Researcher: The target is an archaeal formylmethanofuran dehydrogenase subunit E family protein: MIELPEDLQILKRFHGHLGPYVVVGYKMGKIGRQKINGKVSAIVRTGTRRPLSCIIDGIQFSSSCTLGKGNISIVDDGKACATFTGSGLIIDVMLRDEIKKLIDSTMSSDTEEKIALDLFHKDDDELFIVREIESTTSG

The starting nanobody, numbered sequentially like the target, is: QVQLQESGGGLVQPGGSLRLSCAASGSISSLLAMGWYRQPPGKQREWVATILSSGDTLYADSVKGRFAISRDNAKNTVYLQMNDLKPEDTAVYYCNAISKYGESWGQGTQVTVSS

In silico complex, binder last:
């Protein structure tokens, strides 16, 4: 059975293929969107080189932080992490190092969709370290 | 944390077979993936095979069609069936486990393929 969940079918069409890092980005963007009411902005620290940069497309898809709206920016740090801000909150989402090692060690054109689907079904705390910081300065 | 114990290594002639075992204990309910890596003499450690929590299996190109990874959930043990072994497969084989608490490695088991 190779039936994809609906969101992943649409994500695959948007991105052009379904790999682990676009799903990582999808889940990161969902975290940021769910925790922040109202407008959200994102800083994605992946840089622009594949495969890690595929996180950007996933975040755009799930968070609605997009280049066209000017509420996403990319920092070339080569890190699998993103920061979401809005409504007095700062949400830092970082992929766990051991998950990144698993992806980088095992990903190929033959394996990428299997890994992506496995990550999609994992709980957020299995994949990410999430820090939530309230901005309380200058009320 | 997860503790890993490998067994099954040894000396075998080219074309032969071995089965490696890796028994997991400890916090095994949190396992995300288990797999095998190997370190050939004088080379860096390289990935061999992985079994995901879904049961899906992934293989490096160099072992596809010759090696098979499987899991016995009742024994919390992962196996690597190695067929049609070649001198290039000579290495220390390490079991690896990934959980949300971190990465765990076994002690390694030597596989030597020589005539």
């Amino acid at each position: 059975m190779i039936e994809l969940p609906e969101d992943l079918q649409i994500l695959k069409r948007f991105h052009g293929h379904l790999g682990p890092y676009v799903v990582v980005g999808y889940k990161m963007g969902k975290i940021g969107r769910q925790k922040i009411n109202g407008k959200v902005s994102a800083i994605v620290r992946t840089g622009t080189r594949r495969p890690l940069s595929c996180i950007i497309d996933g975040i755009q898809f799930s968070s609605s932080c997009t280049l066209g709206k000017g509420n996403i920016s990319i920092v070339d740090d080569g890190k699998a992490c993103a920061t979401f801000t809005g409504s007095g909150l700062i949400i830092d989402v970082m992929l766990r190092d051991e998950i990144k090692k698993l992806i980088d060690s095992t990903m190929s054109s033959d394996t990428e969709e299997k890994i992506a689907l496995d990550l999609f079904h994992k709980d957020d705390d299995e994949l990410f370290i999430v820090r939530e910081i309230e901005s309380t300065t200058s009320g | 944390q997860v503790q890993l114990q490998e067994s099954g290594g040894g000396l075998v002639q080219p074309g032969g077979s071995l089965r490696l075992s890796c028994a997991a204990s400890g916090s095994i309910s949190s396992l995300l993936a288990m797999g095998w890596y190997r370190q050939p003499p004088g080379k860096q450690r390289e990935w061999v095979a992985t079994i995901l929590s879904s049961g899906d299996t992934l293989y490096a190109d160099s072992v596809k069609g010759r090696f098979a990874i499987s899991r016995d959930n009742a024994k919390n043990t992962v196996y690597l069936q190695m067929n049609d072994l070649k001198p290039e497969d000579t290495a220390v084989y390490y079991c690896n486990a990934i959980s949300k608490y971190g990465e765990s490695w076994g002690q390694g088991t030597q596989v030597t393929v020589s005539s």

Modeller: All structures and binding effects here are computed predictions, not experimental measurements.

Researcher: What comes of mutating the nanobody's aspartate 56 to glutamate and leucine 58 to histidine? In CDR2, Asp56 grazes the target's Lys114, while Leu58 rests against Thr111, Lys114 and Ile115.

Modeller: The variant ranks far worse, with no reliable binding arrangement. Histidine may be too polar for that helical patch, though either mutation could be responsible.

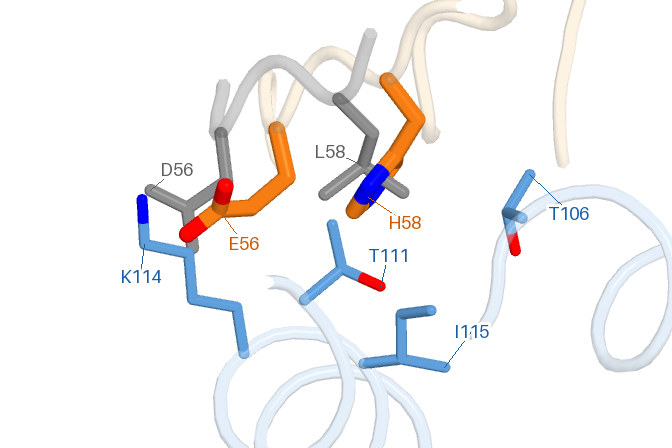
Leucine 58 to histidine and aspartate 56 to glutamate near target Thr111, Lys114 and Ile115, with old side chains gray, new ones orange and target residues blue. Throughout, dashed lines are the polar contacts of just the one model drawn; the text counts only contacts that most of the models share.

Researcher: And leucine 58 to serine, with glycine 102 to aspartate? Gly102, in CDR3, only brushes the target's Glu98.

Modeller: The predicted effect is strongly negative, and the complex is uncertain. Serine probably leaves leucine's patch uncovered, and aspartate could repel Glu98. The starting design remains the incumbent.

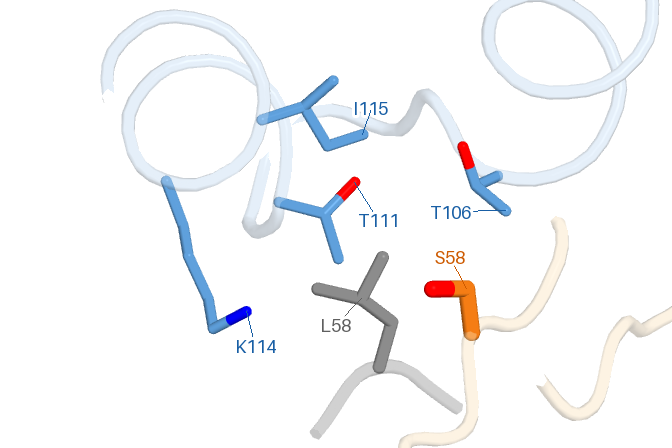
Leucine 58 to serine, beside target Thr111, Lys114 and Ile115.

Researcher: What about leucine 31 to phenylalanine and tyrosine 101 to arginine? Leu31, in CDR1, has no consistent target contact, and Tyr101, in CDR3, just skims the target's Glu98.

Modeller: This variant ranks better and becomes the incumbent. Neither new residue touches the target steadily, so the contacts don't explain the gain.

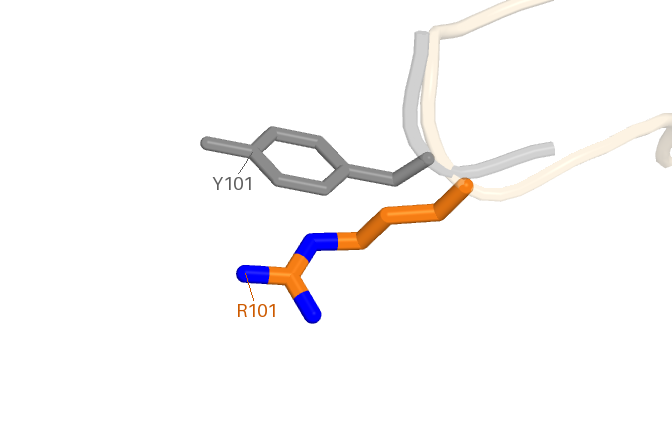
Tyrosine 101 to arginine, with no target residue near enough to draw.

Researcher: Alanine 33, in CDR1, sits against the target's Leu102. How does alanine 33 to phenylalanine fare?

Modeller: It is predicted to boost binding greatly and is carried forward. The ring keeps Leu102 and also reaches the target's Lys122. Elsewhere, nanobody Leu52 gains contact with target Lys114, and nanobody Glu103 with target Glu98. Phenylalanine probably fills space that alanine leaves empty, between a leucine and the hydrocarbon stem of a lysine.

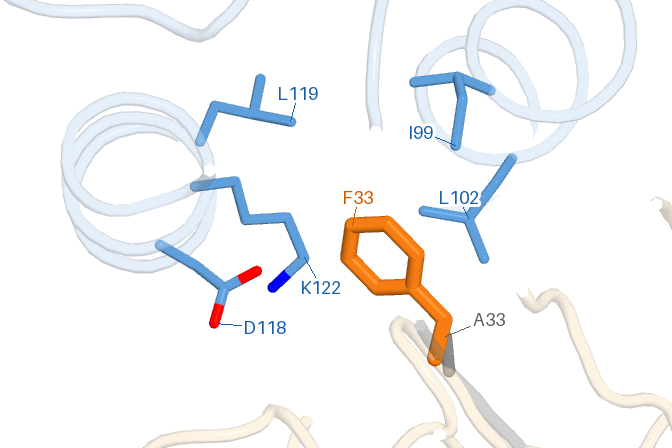
Alanine 33 to phenylalanine, among target Ile99, Leu102, Leu119 and Lys122.

Researcher: What of serine 53 to glutamine with serine 99 to tyrosine? Ser53, in CDR2, hydrogen-bonds to the target's Lys122 and, through backbone, Asp118. Ser99, in CDR3, has a backbone hydrogen bond to the target's Arg96.

Modeller: The pair ranks higher, and both join the incumbent. Gln53 keeps the Lys122 bond but drops Asp118. Tyr99 keeps the Arg96 bond, and nanobody Gly102 gains a backbone bond to that arginine too. CDR3 may be better seated, but neither mutation can be credited alone.

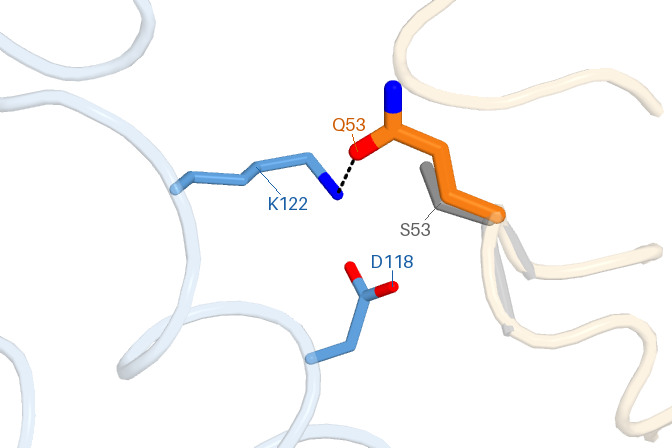
Serine 53 to glutamine, beside target Asp118 and Lys122.

Researcher: Leu58 still lies on the target's Thr111, Lys114 and Ile115. What does leucine 58 to glutamate do?

Modeller: It ranks much lower, without a dependable docked structure. A nearby lysine might seem to invite an acid, but this patch probably needs nonpolar cover, and burying a charge against isoleucine is costly.

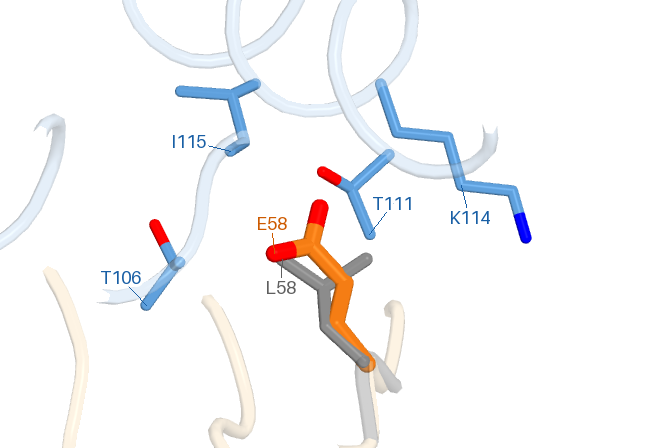
Leucine 58 to glutamate, overlaid on the incumbent's pose near target Thr111, Lys114 and Ile115.

Researcher: How about aspartate 56 to tyrosine with glutamate 103 to isoleucine? Asp56 grazes the target's Lys114, and Glu103, in CDR3, leans on its Glu98.

Modeller: The predicted effect is negative. Tyr56 settles against Lys114, Ile103 retains Glu98, and nanobody Phe33 gains target Ile99. However, Gly102 loses its backbone bond to the target's Arg96, which may outweigh the added packing.

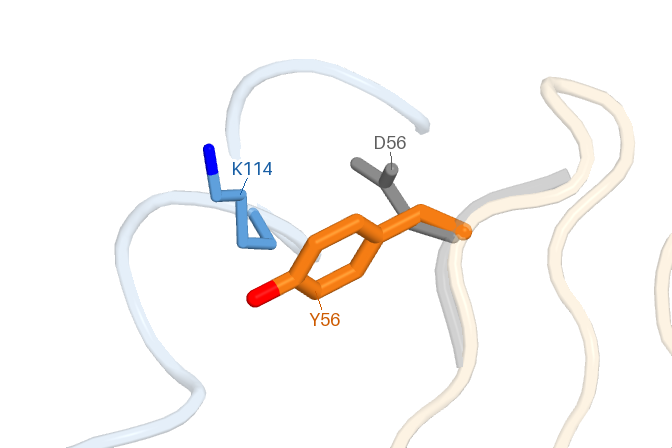
Aspartate 56 to tyrosine, beside target Lys114.

Researcher: The nanobody's Arg101 makes only glancing contact with the target's Arg96. What about arginine 101 to methionine?

Modeller: The ranking is essentially unchanged, so the incumbent keeps arginine. Met101 has no lasting target contact, while nanobody Lys100 picks up target Glu126. A positive charge seems unnecessary at 101.

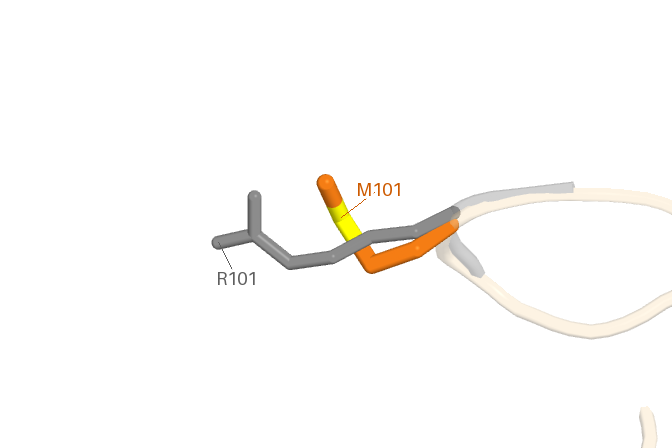
Arginine 101 to methionine, with no target residue close enough to show.

Researcher: In CDR2, Leu52 nestles against the target's Lys114 and Asp118. What follows from leucine 52 to glycine?

Modeller: Predicted binding is sharply diminished, and the nanobody finds no clear placement. Removing the side chain probably leaves a gap against the helix and loosens the loop.

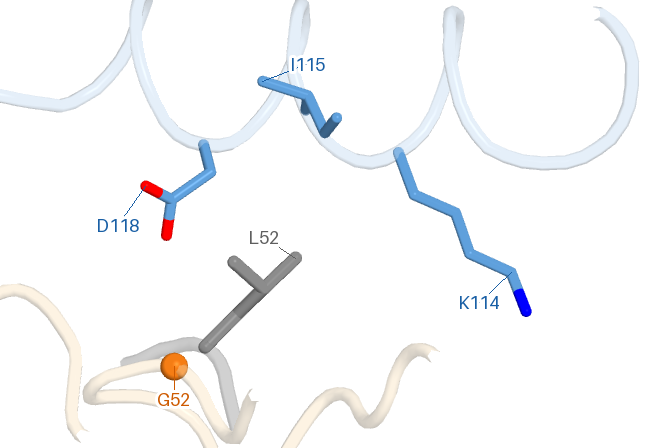
Leucine 52 to glycine, overlaid on the incumbent's pose near target Lys114, Ile115 and Asp118.

Researcher: And leucine 58 to tyrosine with tyrosine 99 to tryptophan? Leu58 covers the target's Ile115 patch, and Tyr99 bonds through backbone to its Arg96.

Modeller: That ranks far worse, with no trustworthy complex. Either larger ring could crowd its surroundings, though the recurring losses with changes at 58 suggest that leucine's shape matters there.

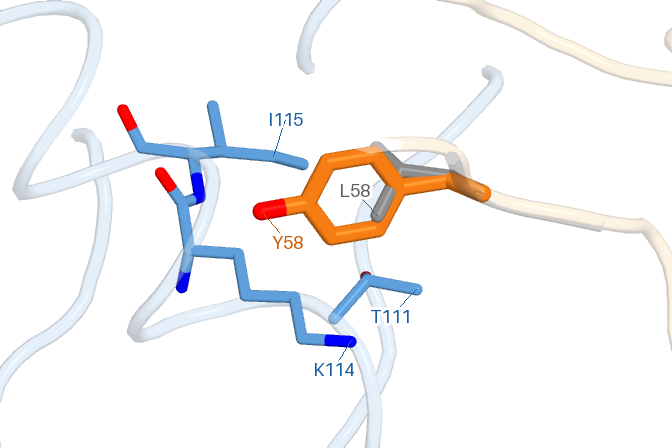
Leucine 58 to tyrosine, overlaid on the incumbent's pose near target Thr111, Lys114 and Ile115.

Researcher: What about leucine 52 to arginine, at the position touching the target's Lys114 and Asp118?

Modeller: The predicted effect is heavily negative, and the docking is unresolved. Arginine could in principle pair with Asp118, but it is long and brings positive charge near Lys114. The site seems to prefer compact nonpolar bulk despite its charged residues.

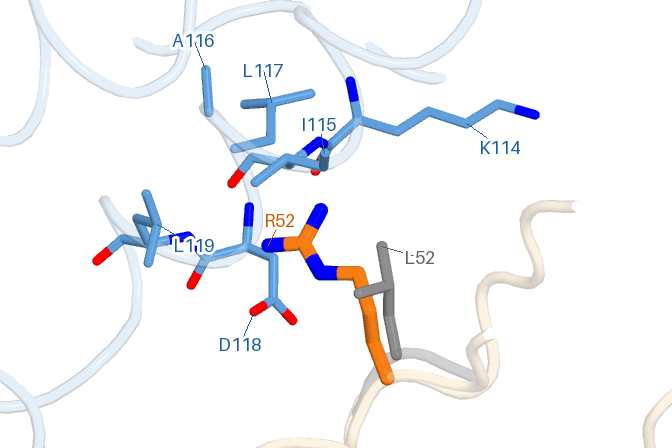
Leucine 52 to arginine, overlaid on the incumbent's pose near target Lys114, Ile115 and Asp118.

Researcher: How do aspartate 56 to valine and isoleucine 98 to lysine fare? Asp56 skims the target's Lys114, while Ile98, in CDR3, presses on its Glu98 and Leu102.

Modeller: They rank much lower, leaving no convincing binding mode. Lysine may put charge where Leu102 needs a hydrophobic partner, although valine could share the blame.

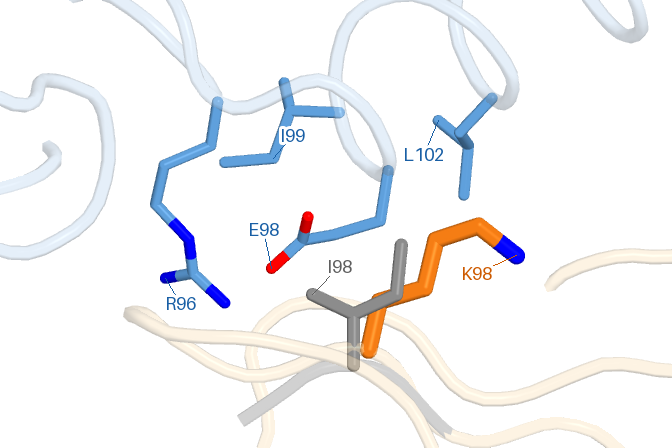
Isoleucine 98 to lysine, overlaid on the incumbent's pose near target Glu98, Ile99 and Leu102.

Researcher: What of lysine 100 to isoleucine with glutamate 103 to isoleucine? Lys100, in CDR3, lies against the target's Asp125 in a salt bridge and bonds through backbone to Arg96. Glu103 touches the target's Glu98.

Modeller: This is predicted to diminish binding. Ile100 keeps the backbone bond but loses Asp125, and Ile103 keeps Glu98. As in the earlier Ile103 variant, Phe33 gains target Ile99 and Gly102 loses target Arg96, so the missing salt bridge may be only part of the cost.

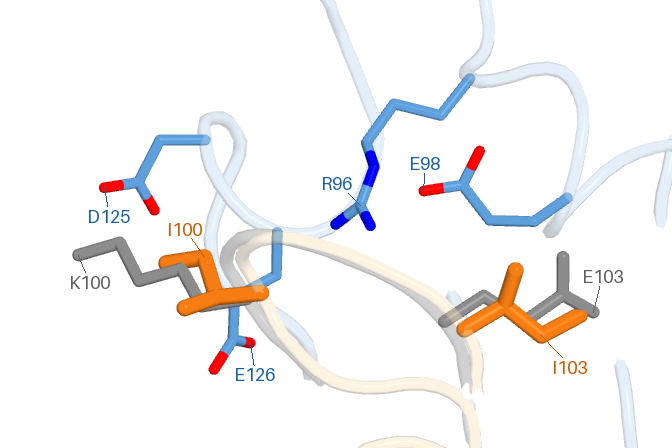
Lysine 100 to isoleucine and glutamate 103 to isoleucine, near target Arg96, Glu98 and Asp125.

Researcher: And leucine 52 to tyrosine with tyrosine 99 to glycine? Leu52 meets the target's Lys114 and Asp118, and Tyr99 has its backbone bond to Arg96.

Modeller: The variant ranks far lower and cannot be placed reliably. Tyrosine may be too bulky at 52, or glycine may make CDR3 too flexible.

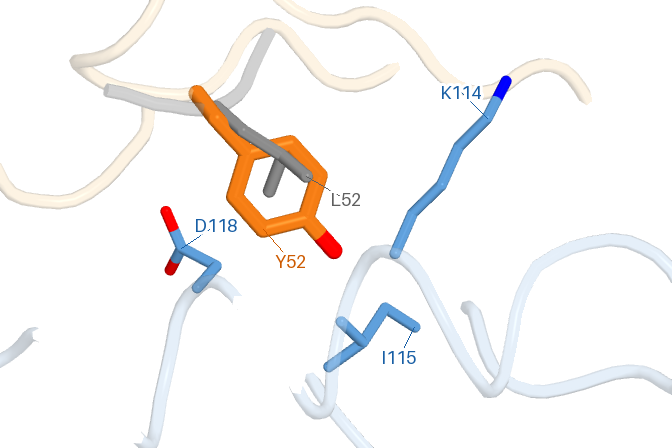
Leucine 52 to tyrosine, overlaid on the incumbent's pose near target Lys114, Ile115 and Asp118.

Researcher: What about leucine 32 to asparagine with glycine 102 to proline? Leu32, in CDR1, rests on the target's Lys122 and Glu126, with a backbone bond to Lys122. Gly102 has one to the target's Arg96.

Modeller: The predicted effect is severely negative, with no well-defined complex. Asparagine offers less nonpolar surface, and proline restricts the backbone and lacks an amide hydrogen. Either could unseat its loop.

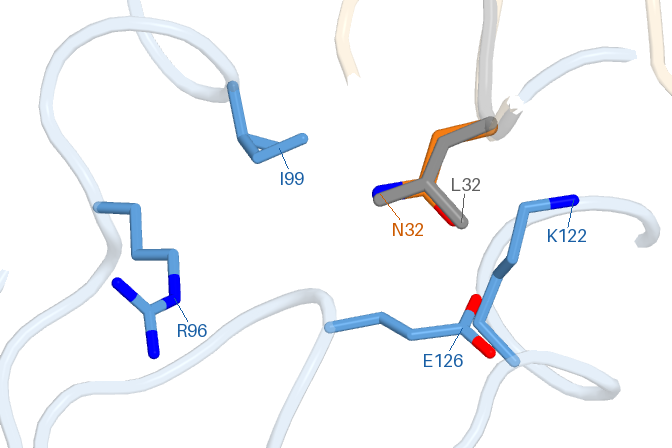
Leucine 32 to asparagine, near target Arg96, Ile99, Lys122 and Glu126.

Researcher: How about leucine 52 to isoleucine with tyrosine 99 to tryptophan? The old contacts are again target Lys114 and Asp118 for Leu52, and Arg96 for Tyr99.

Modeller: It ranks worse. Ile52 keeps Asp118 but loses Lys114, and Trp99 keeps the Arg96 bond. Phe33 gains target Ile99, while Lys100 loses its packing against target Asp125. Isoleucine's earlier branching may fit less well, though tryptophan could contribute. Because a defined complex survives with Trp99, Tyr58 looks the likelier culprit in their earlier pairing.

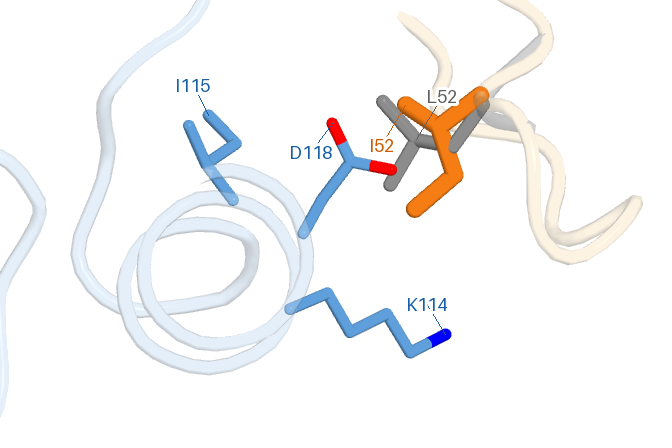
Leucine 52 to isoleucine, beside target Lys114, Ile115 and Asp118.

Researcher: What comes of isoleucine 98 to valine with tyrosine 99 to lysine? Ile98 contacts the target's Glu98 and Leu102, and Tyr99 bonds to its Arg96.

Modeller: Predicted binding is greatly diminished. Val98 keeps Glu98 but no longer reaches Leu102, and Lys99 has no stable contact. Gly102 shifts its backbone bond from target Arg96 to Glu98, and Phe33 gains target Ile99. Valine may be too short, and lysine may be repelled by Arg96.

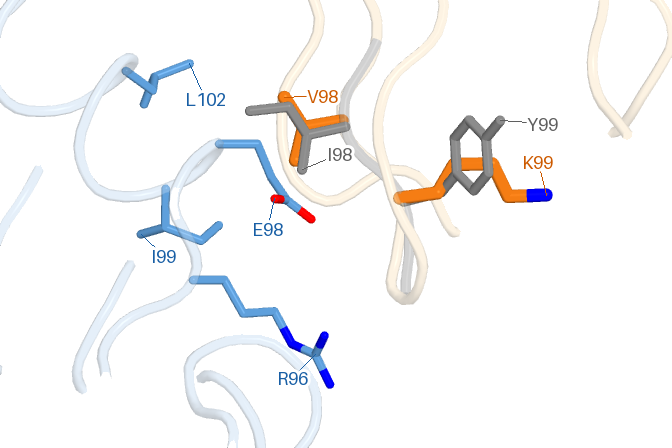
Isoleucine 98 to valine and tyrosine 99 to lysine, near target Arg96, Glu98 and Leu102.

Researcher: And leucine 32 to asparagine with lysine 100 to threonine? Leu32 engages the target's Lys122 and Glu126, and Lys100 its Arg96 and Asp125.

Modeller: The pair ranks much worse. Asn32 still touches Lys122 but loses the backbone bond and Glu126, while Thr100 merely brushes Glu126. Phe33 gains target Ile99, but nanobody positions 99, 100 and 102 all lose their bonds to target Arg96, and nanobody Arg101 sits near that like charge. CDR3 appears to lose its anchoring, though either mutation could be the cause.

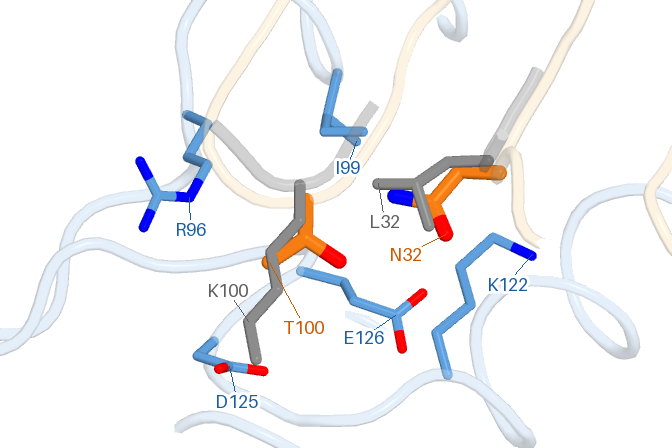
Leucine 32 to asparagine and lysine 100 to threonine, near target Arg96, Lys122, Asp125 and Glu126.

Researcher: Which design is best overall?

Modeller: The incumbent carrying Phe31, Phe33, Gln53, Tyr99 and Arg101. It ranks far better than the start and has a confidently predicted interface.

Its sequence is: QVQLQESGGGLVQPGGSLRLSCAASGSISSFLFMGWYRQPPGKQREWVATILQSGDTLYADSVKGRFAISRDNAKNTVYLQMNDLKPEDTAVYYCNAIYKRGESWGQGTQVTVSS

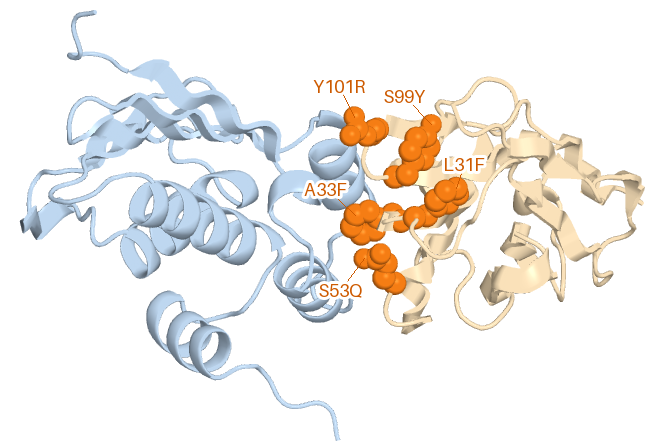
The whole final complex, with the target pale blue, the nanobody pale orange and side chains that differ from the start as orange spheres.

Researcher: What does this target want from a binder?

Modeller: The predictions favor well-fitted hydrophobic side chains against its helices. The clearest evidence is for Phe33 against target Leu102 and Lys122, Leu52 against Lys114 and Asp118, and Leu58 against Thr111, Lys114 and Ile115. Paired mutations also support keeping the nanobody's Leu32 and Ile98.

Polar contacts complete the modelled interface. CDR3 positions 99, 100 and 102 make backbone bonds to target Arg96, Lys100 pairs with target Asp125, and Gln53 bonds to target Lys122. In the framework, which no variant alters, Tyr37 and Trp47 meet target Ser105, and Lys64 pairs with target Asp110. Position 101 accepts arginine or methionine.

The predictions disfavor stripping the side chain at 52, trading leucine at 52 or 58 for a charge merely because an opposite one lies nearby, and adding packing at the expense of CDR3's bonds to the target's Arg96.